Minibinder design against a Flavobacterium MORN repeat variant

The target was a MORN repeat variant from Flavobacterium.

Target sequence: MRKLILLLSFIILSLSSCKTRPLNQKIDKKREGLWIEKYSQDSALYKSIGKYKNDDPIKKWRYYQNSKLIKKEKYKQSSCFTRIYHRNGKIQSKGKTVLDNSTKYAHWYYSGNWNFYNEKGKLILKRFYQKGDLVSETLVKK

Starting binder: MLEEIIKKILEKIIRAGLPPEAFIELLKKMDPETRKIAFKIYMEEMPHIHLGEEYKEIIEEDKKK

Structure prediction before any mutation:
Amino acid sequence: MRKLILLLSFIILSLSSCKTRPLNQKIDKKREGLWIEKYSQDSALYKSIGKYKNDDPIKKWRYYQNSKLIKKEKYKQSSCFTRIYHRNGKIQSKGKTVLDNSTKYAHWYYSGNWNFYNEKGKLILKRFYQKGDLVSETLVKK
Amino acid sequence: MLEEIIKKILEKIIRAGLPPEAFIELLKKMDPETRKIAFKIYMEEMPHIHLGEEYKEIIEEDKKK
């Protein structure tokens, strides 16, 4: 009897840890949880997948064109670390944006170092931004 | 080249962190061909600004023309 009660308690705890996660939901008119969005233009099908909390993008976001990954974002506190890829899968650019919530609207500004690469994966341009302002730019030979 | 001009304009707007509403208003002022180029550059080369459903309506209307 005691062993059966312990087993049933374990099963109940396991069942109560299972969650239903609806897709593309809004709570109080704000996007919440897992979102998958698709749209097409010409022959290109674009897809985004990621999570919202109270209309704010959170955690990892992935973006595809015709099933190829073209962009990744990682939201971490007030930063978004961004990687954009060429169609061949090599890095095209990387950098970050930073959130400024001091006004009516959330503003994600370019901040810090942004690196740009050619289709062979070679660095060709470096930029430095401060709150969206381009402070310096260096063309990289070769 | 028209594509490079559009890219420079979009870069200035996006790097400055303009709100989604301002980007949507800019898209509405473009002709359909310019808007198609702008959307492609935005989707492929720039950070996502999470525009919501309003730009879908603009893009779907362009497909009818």

Nothing was measured experimentally, and every structure and outcome here is a computed prediction.

1. The first mutant carried M43V in the binder's third helix, where methionine lay against target Y46 and hydrogen-bonded through its backbone to target K71. It ranked worse than the starting design, which remained the baseline. Valine kept both contacts, but binder K36 lost its backbone bond to target Q41 and binder Y55 its packing on target Y39. A β-branched residue may have suited this helix poorly.

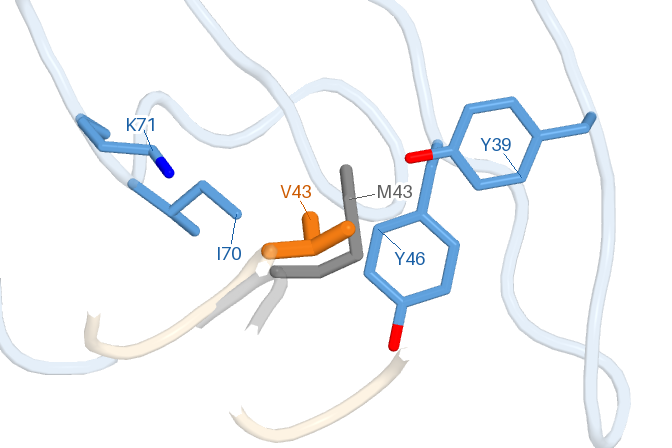
M43V beside target Y39, Y46 and K71, with the old side chain gray, the new one orange and target residues blue. These views use one predicted model apiece and draw its polar contacts as dashes; the description keeps to bonds found in a majority of the models.

2. E21D+K36Q+E44Q altered three charged binder residues. E21 had touched target Y105, K36 had bonded to target Q41 and formed a salt bridge with D42, and E44 had hydrogen-bonded to target Y46 and Q65. Predicted binding was greatly reduced. The mutant could not be placed reliably on the target, so no particular contact could be blamed.

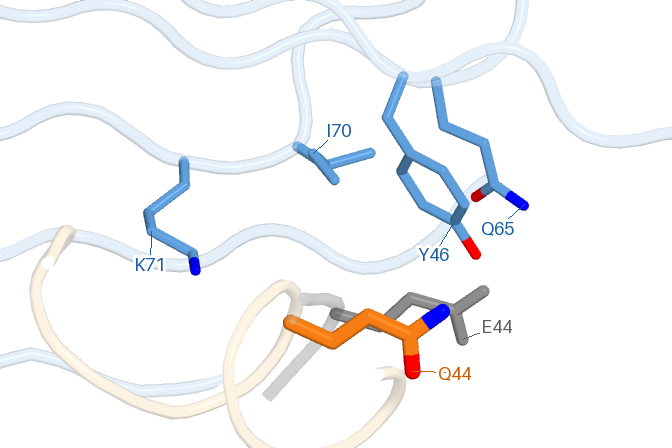
E44Q, overlaid on the baseline pose, with target Y46, Q65 and K71.

3. R15A shortened a first-helix residue that had rested on target Y110 and Y129 and hydrogen-bonded to the backbones of target Y110 and G132. The mutant ranked far better and became the baseline. Alanine gave up the G132 bond but kept the tyrosine packing and the backbone pairing with Y110. A methyl group apparently sufficed against these rings, without bringing a long, positive side chain near target R127.

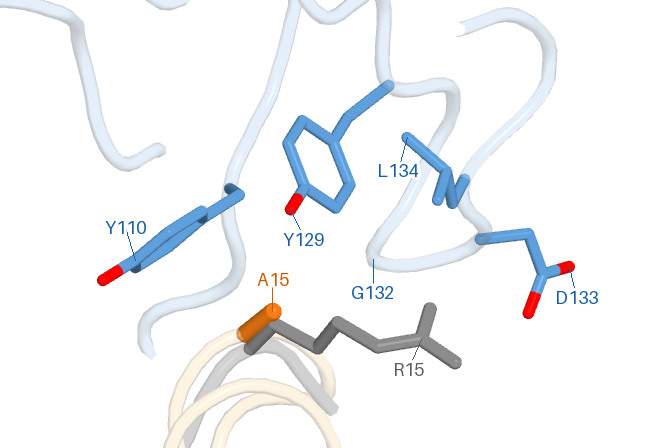
R15A with target Y110, Y129 and G132.

4. A15S+K36Y+K63H replaced that alanine, the lysine paired with target D42, and a lysine hydrogen-bonded to target S40. This combination ranked worse. Serine kept the alanine's contacts and added a bond to target G132. Binder Y36 offered target D42 a hydrogen bond in place of the salt bridge, and H63 let go of target S40. Losing the lysine interactions may have outweighed the gain.

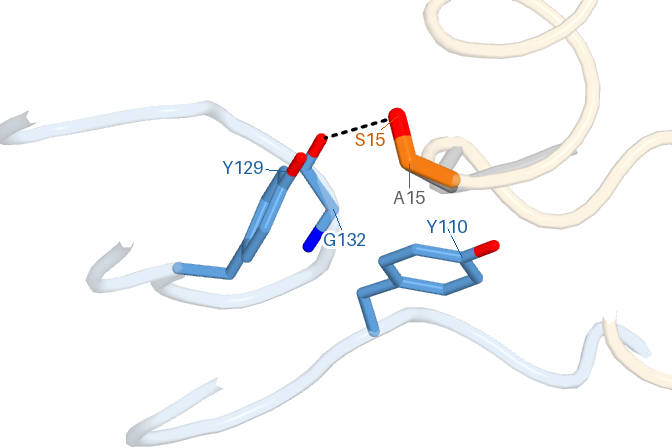
A15S with target Y110, Y129 and G132.

5. In A15M+F39Y+K56R, the original alanine had sat on target Y110 and Y129, the phenylalanine had leaned on target Y39, and the lysine had skimmed target E37 to Y39. Predicted binding was sharply reduced. The new tyrosine reached target Y46, but M15 lost target Y129 and the backbone bond to Y110, while binder G17 and P19 lost their contacts with target H107. Methionine may have displaced the helix end and adjoining loop, though it was not tested alone.

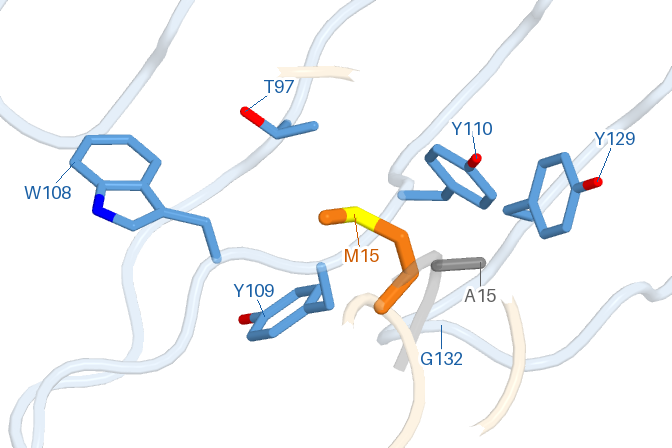
A15M with target W108, Y110 and Y129.

6. A15F+M43F+H50I changed the alanine on target Y110, the methionine on target Y46, and a loop histidine that hydrogen-bonded to target Y52 and Y75 while nestling against Y52, P57 and W61. It ranked far worse. F15 kept its packing without the backbone bond, and I50 lost the histidine's contacts. F43 touched more of the target, including Y63 and I70, but the added packing apparently could not offset the losses.

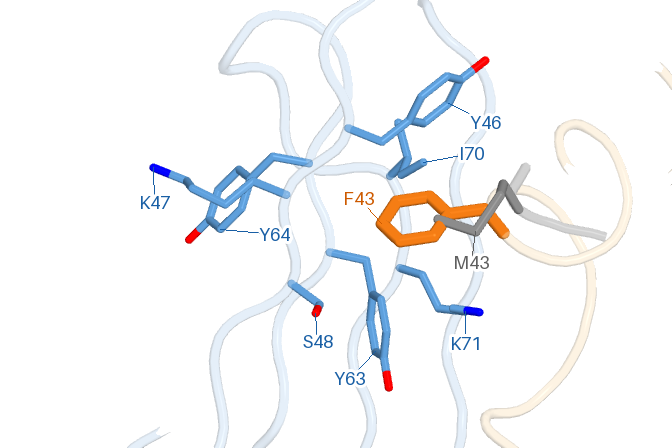
M43F with target Y46, Y63, I70 and K71.

7. P19N removed a loop proline that lay against target Y105 and H107. Predicted binding was reduced. Asparagine held only H107, and binder A15 lost its backbone bond to target Y110. Proline probably supplied both a nonpolar surface for the aromatic rings and the stiffness to position the nearby backbone.

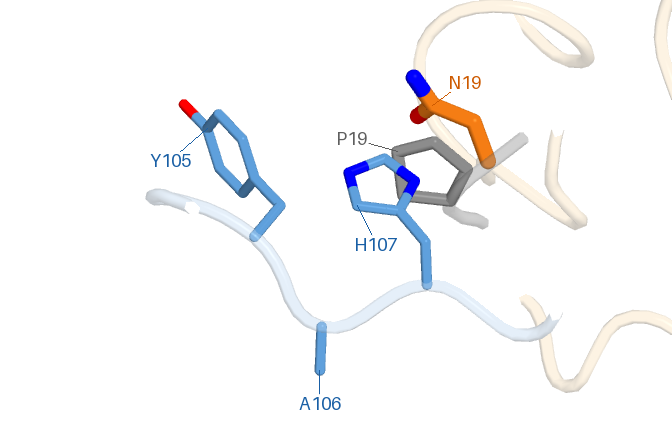
P19N with target Y105, A106 and H107.

8. K36I+H50M+K56A put nonpolar residues in place of the lysine paired with target D42, the histidine bonded to target Y52 and Y75, and the peripheral K56. The result ranked far worse than the baseline. I36 retained only packing on target Q41, M50 only packing on target Y52, and A56 had no lasting contact. The likely cost was the loss of polar interactions that these side chains could not replace.

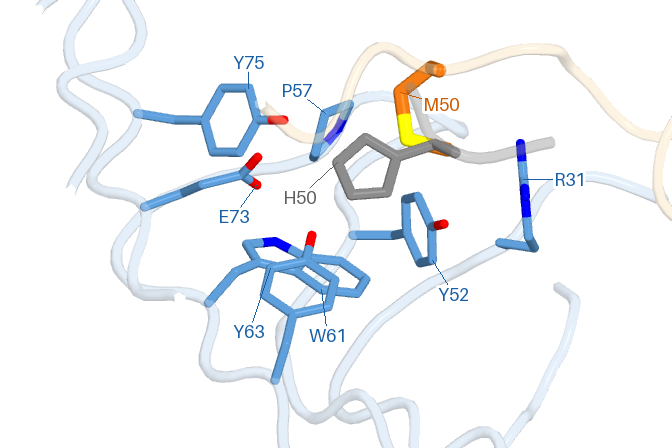
H50M with target Y52, P57, W61 and Y75.

9. A15R+E44I+H50K restored arginine beside target Y110, replaced the glutamate bonded to target Y46 and Q65, and exchanged the histidine bonded to target Y52 and Y75. A large reduction in predicted binding followed. The binder shifted, with R15 near target R127 and K50 near target R31, and its E11 lost a salt bridge to R127. Repulsion between positive charges plausibly contributed at both sites.

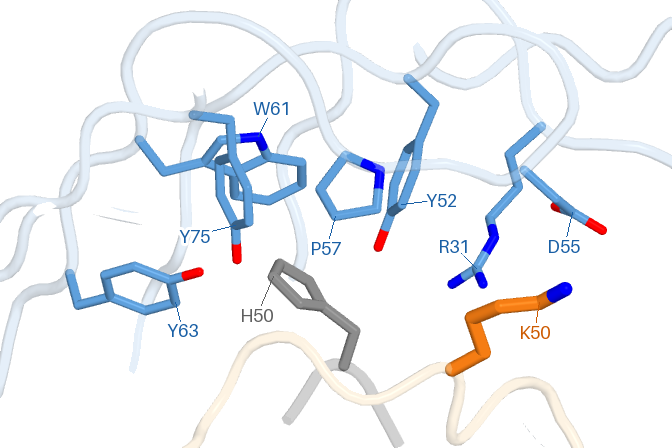
H50K with target R31, Y52, W61 and Y75.

10. E44I was then made alone, removing the carboxylate that bonded to target Y46 and Q65. The mutant ranked worse. Isoleucine lay against Q65 without those bonds, and binder K36 and K63 lost hydrogen bonds to target Q41 and S40, respectively. Extra packing by binder F39 seemingly fell short of compensating.

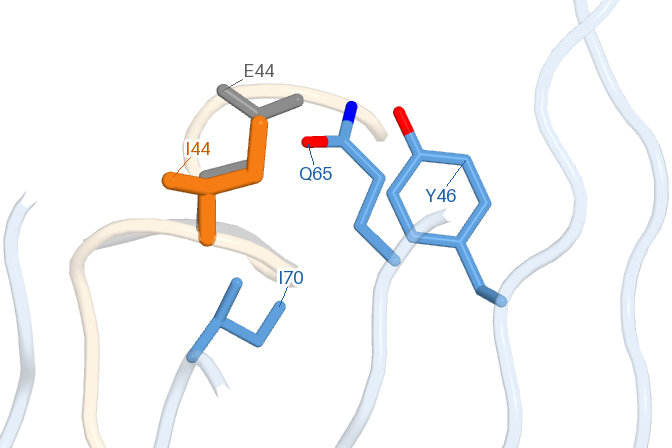
E44I with target Y46, Q65 and I70.

11. I59L reshaped a fourth-helix residue that only grazed target S40 and Q41. Predicted binding was essentially unchanged, and the baseline was kept. Leucine found no steady partner, and binder K63 lost a hydrogen bond to target S40, suggesting that neither contact mattered much in this setting.

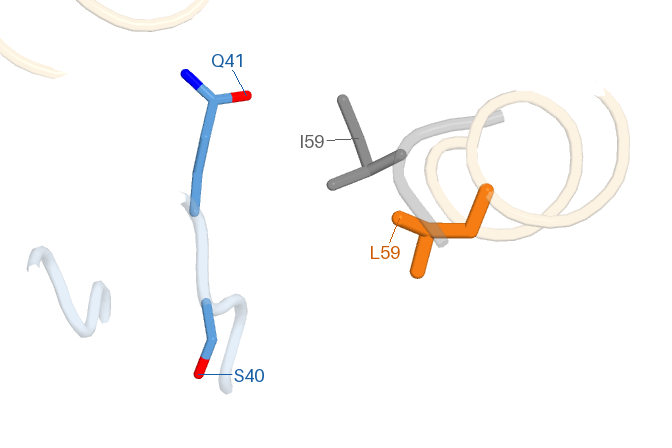
I59L with target S40 and Q41.

12. G52E added an acidic side chain to a loop glycine that had made slight contact with target R31. It ranked worse. The glutamate ended up near target E37, as did binder E53, and binder K63 lost its bonds to target S40. Despite new hydrogen bonds elsewhere, charge repulsion or the loss of glycine's flexibility probably disturbed the fit.

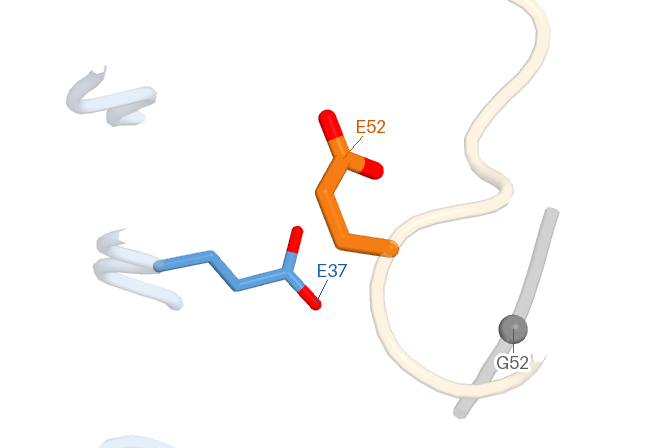
G52E near target E37, with the baseline binder overlaid on the mutant's pose.

13. A22K+E44I+I59L combined a substitution at A22, which had no steady target contact, with the earlier ones at the glutamate bonded to target Y46 and Q65 and the isoleucine near target S40. Predicted binding was improved, and all three entered the baseline. K22 lay against target Y105 and L59 against target Y39, while I44 made only glancing contacts. The new packing on tyrosines may explain the gain. E44I alone had ranked worse and I59L about the same, but A22K was never isolated, so its effect could not be separated from cooperation among the three.

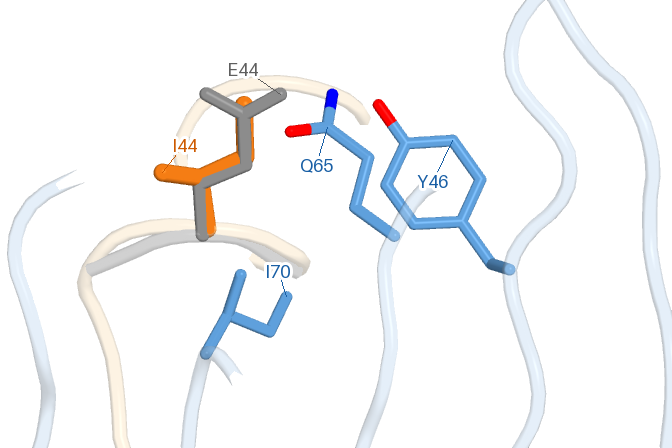
E44I in the triple mutant, with target Y46, Q65 and I70.

14. A16Y enlarged a first-helix alanine that lightly touched target Y109 and G132. This mutant ranked far worse. Tyrosine pressed against target G132 and D133 and hydrogen-bonded to D133, while binder P47 lost target T82. Contacts were mostly gained, so they did not explain the size of the drop.

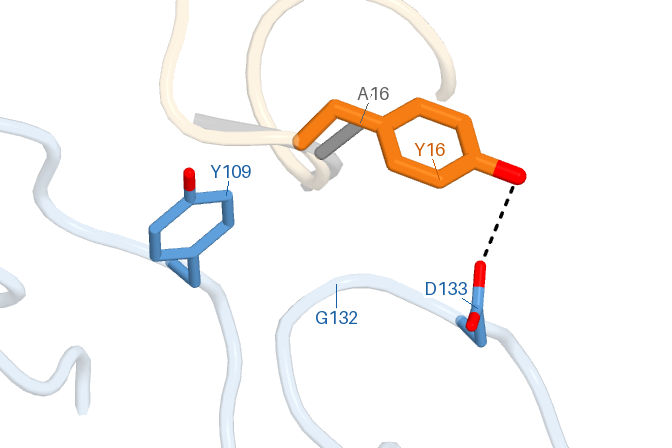
A16Y with target Y109, G132 and D133.

15. A15G+E21S+F39W altered three residues that rested on target tyrosines: Y110 and Y129 for the alanine, Y105 for the glutamate and Y39 for the phenylalanine. Predicted binding was reduced. Glycine kept the backbone bond but lost the packing, and serine scarcely reached Y105. Tryptophan extended to target Q41 and Y46, apparently too little to repay what the smaller residues gave up.

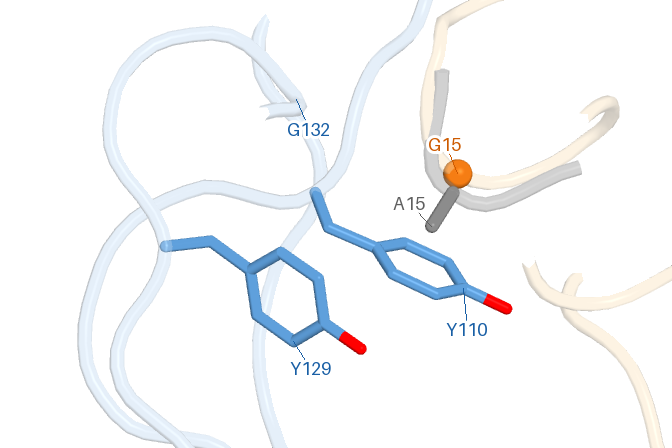
A15G with target Y110, Y129 and G132.

16. A15K+M43R+I44K introduced positive charges at the alanine on target Y110, the methionine on target Y46 and the loosely engaged I44. It ranked far worse, and no dependable pose emerged. Repulsion from target R127 and K71, which lay near these positions in the baseline, was one possible cause.

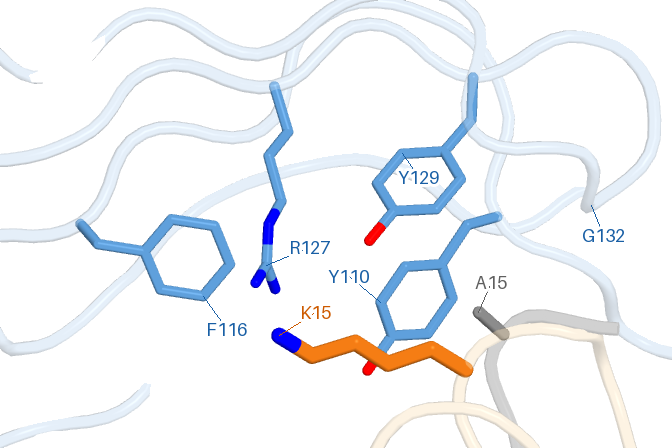
A15K, overlaid on the baseline pose, with target Y110, R127 and Y129.

17. I14M+A15V+K22I replaced an isoleucine that brushed target W108 and Y110, the alanine paired with Y110, and the lysine on target Y105. Predicted binding was strongly reduced. M14 stayed marginal, V15 lost target Y129 and the backbone bond to Y110, and I22 left Y105. Valine's branching may have hindered close backbone approach, but the effects were not separated.

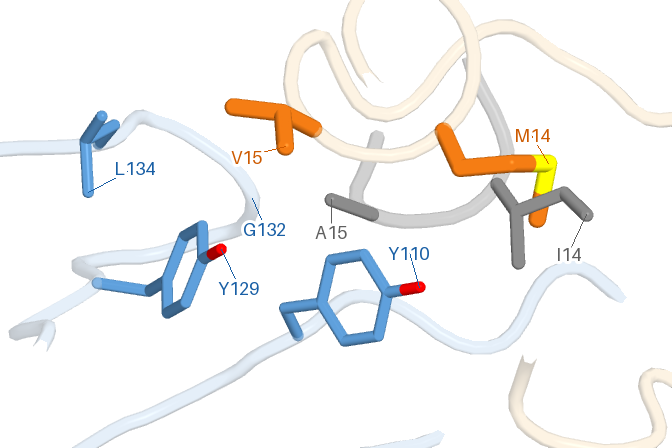
I14M+A15V with target Y110, Y129, G132 and L134.

The best design was mutant 13, which carried R15A+A22K+E44I+I59L, ranked far better than the start and had a confidently predicted interface.

Final binder: MLEEIIKKILEKIIAAGLPPEKFIELLKKMDPETRKIAFKIYMIEMPHIHLGEEYKEILEEDKKK

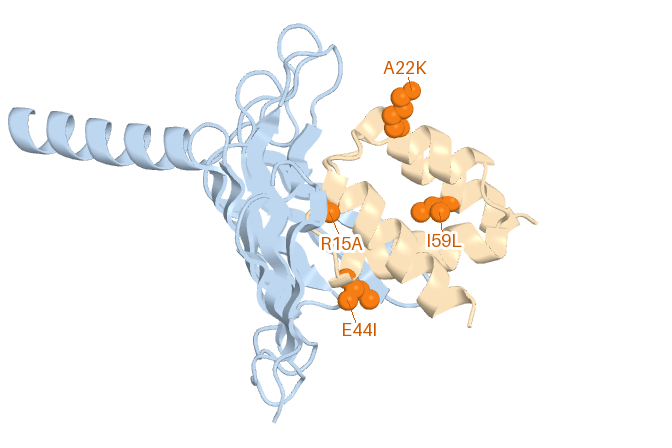
The final complex, with the target pale blue, the binder pale orange and the substituted side chains as orange spheres.

The predictions favored a binder that covered the target's tyrosine-rich surface while keeping its own backbone close enough to hydrogen-bond. The clearest preference was for alanine at binder position 15, against target Y110 and Y129. Every alternative there ranked worse, although only arginine was compared in isolation. Nearby, the predictions favored proline at 19 against target Y105 and H107. The best design also laid the long side chains of E21 and K22 on Y105 and paired E11 with target R127.

Further along, the favored binder kept M43 on target Y46, P47 against target Y110 and W114, and backbone bonds to target K71 and E73. Its H50 supplied a ring able both to pack and to bond with target Y52 and Y75, and its K36 supplied a positive charge for target D42, though both were only replaced in combinations. Binder F39, Y55, K56 and L59 gathered around target Y39. Isoleucine at 44 was favored only alongside K22 and L59.

The predictions argued against bulk at binder positions 15 and 16, valine at 43, positive charge near target R127 or R31, and negative charge near target E37. Larger aromatic residues often added contacts, but no mutant that introduced one ranked better.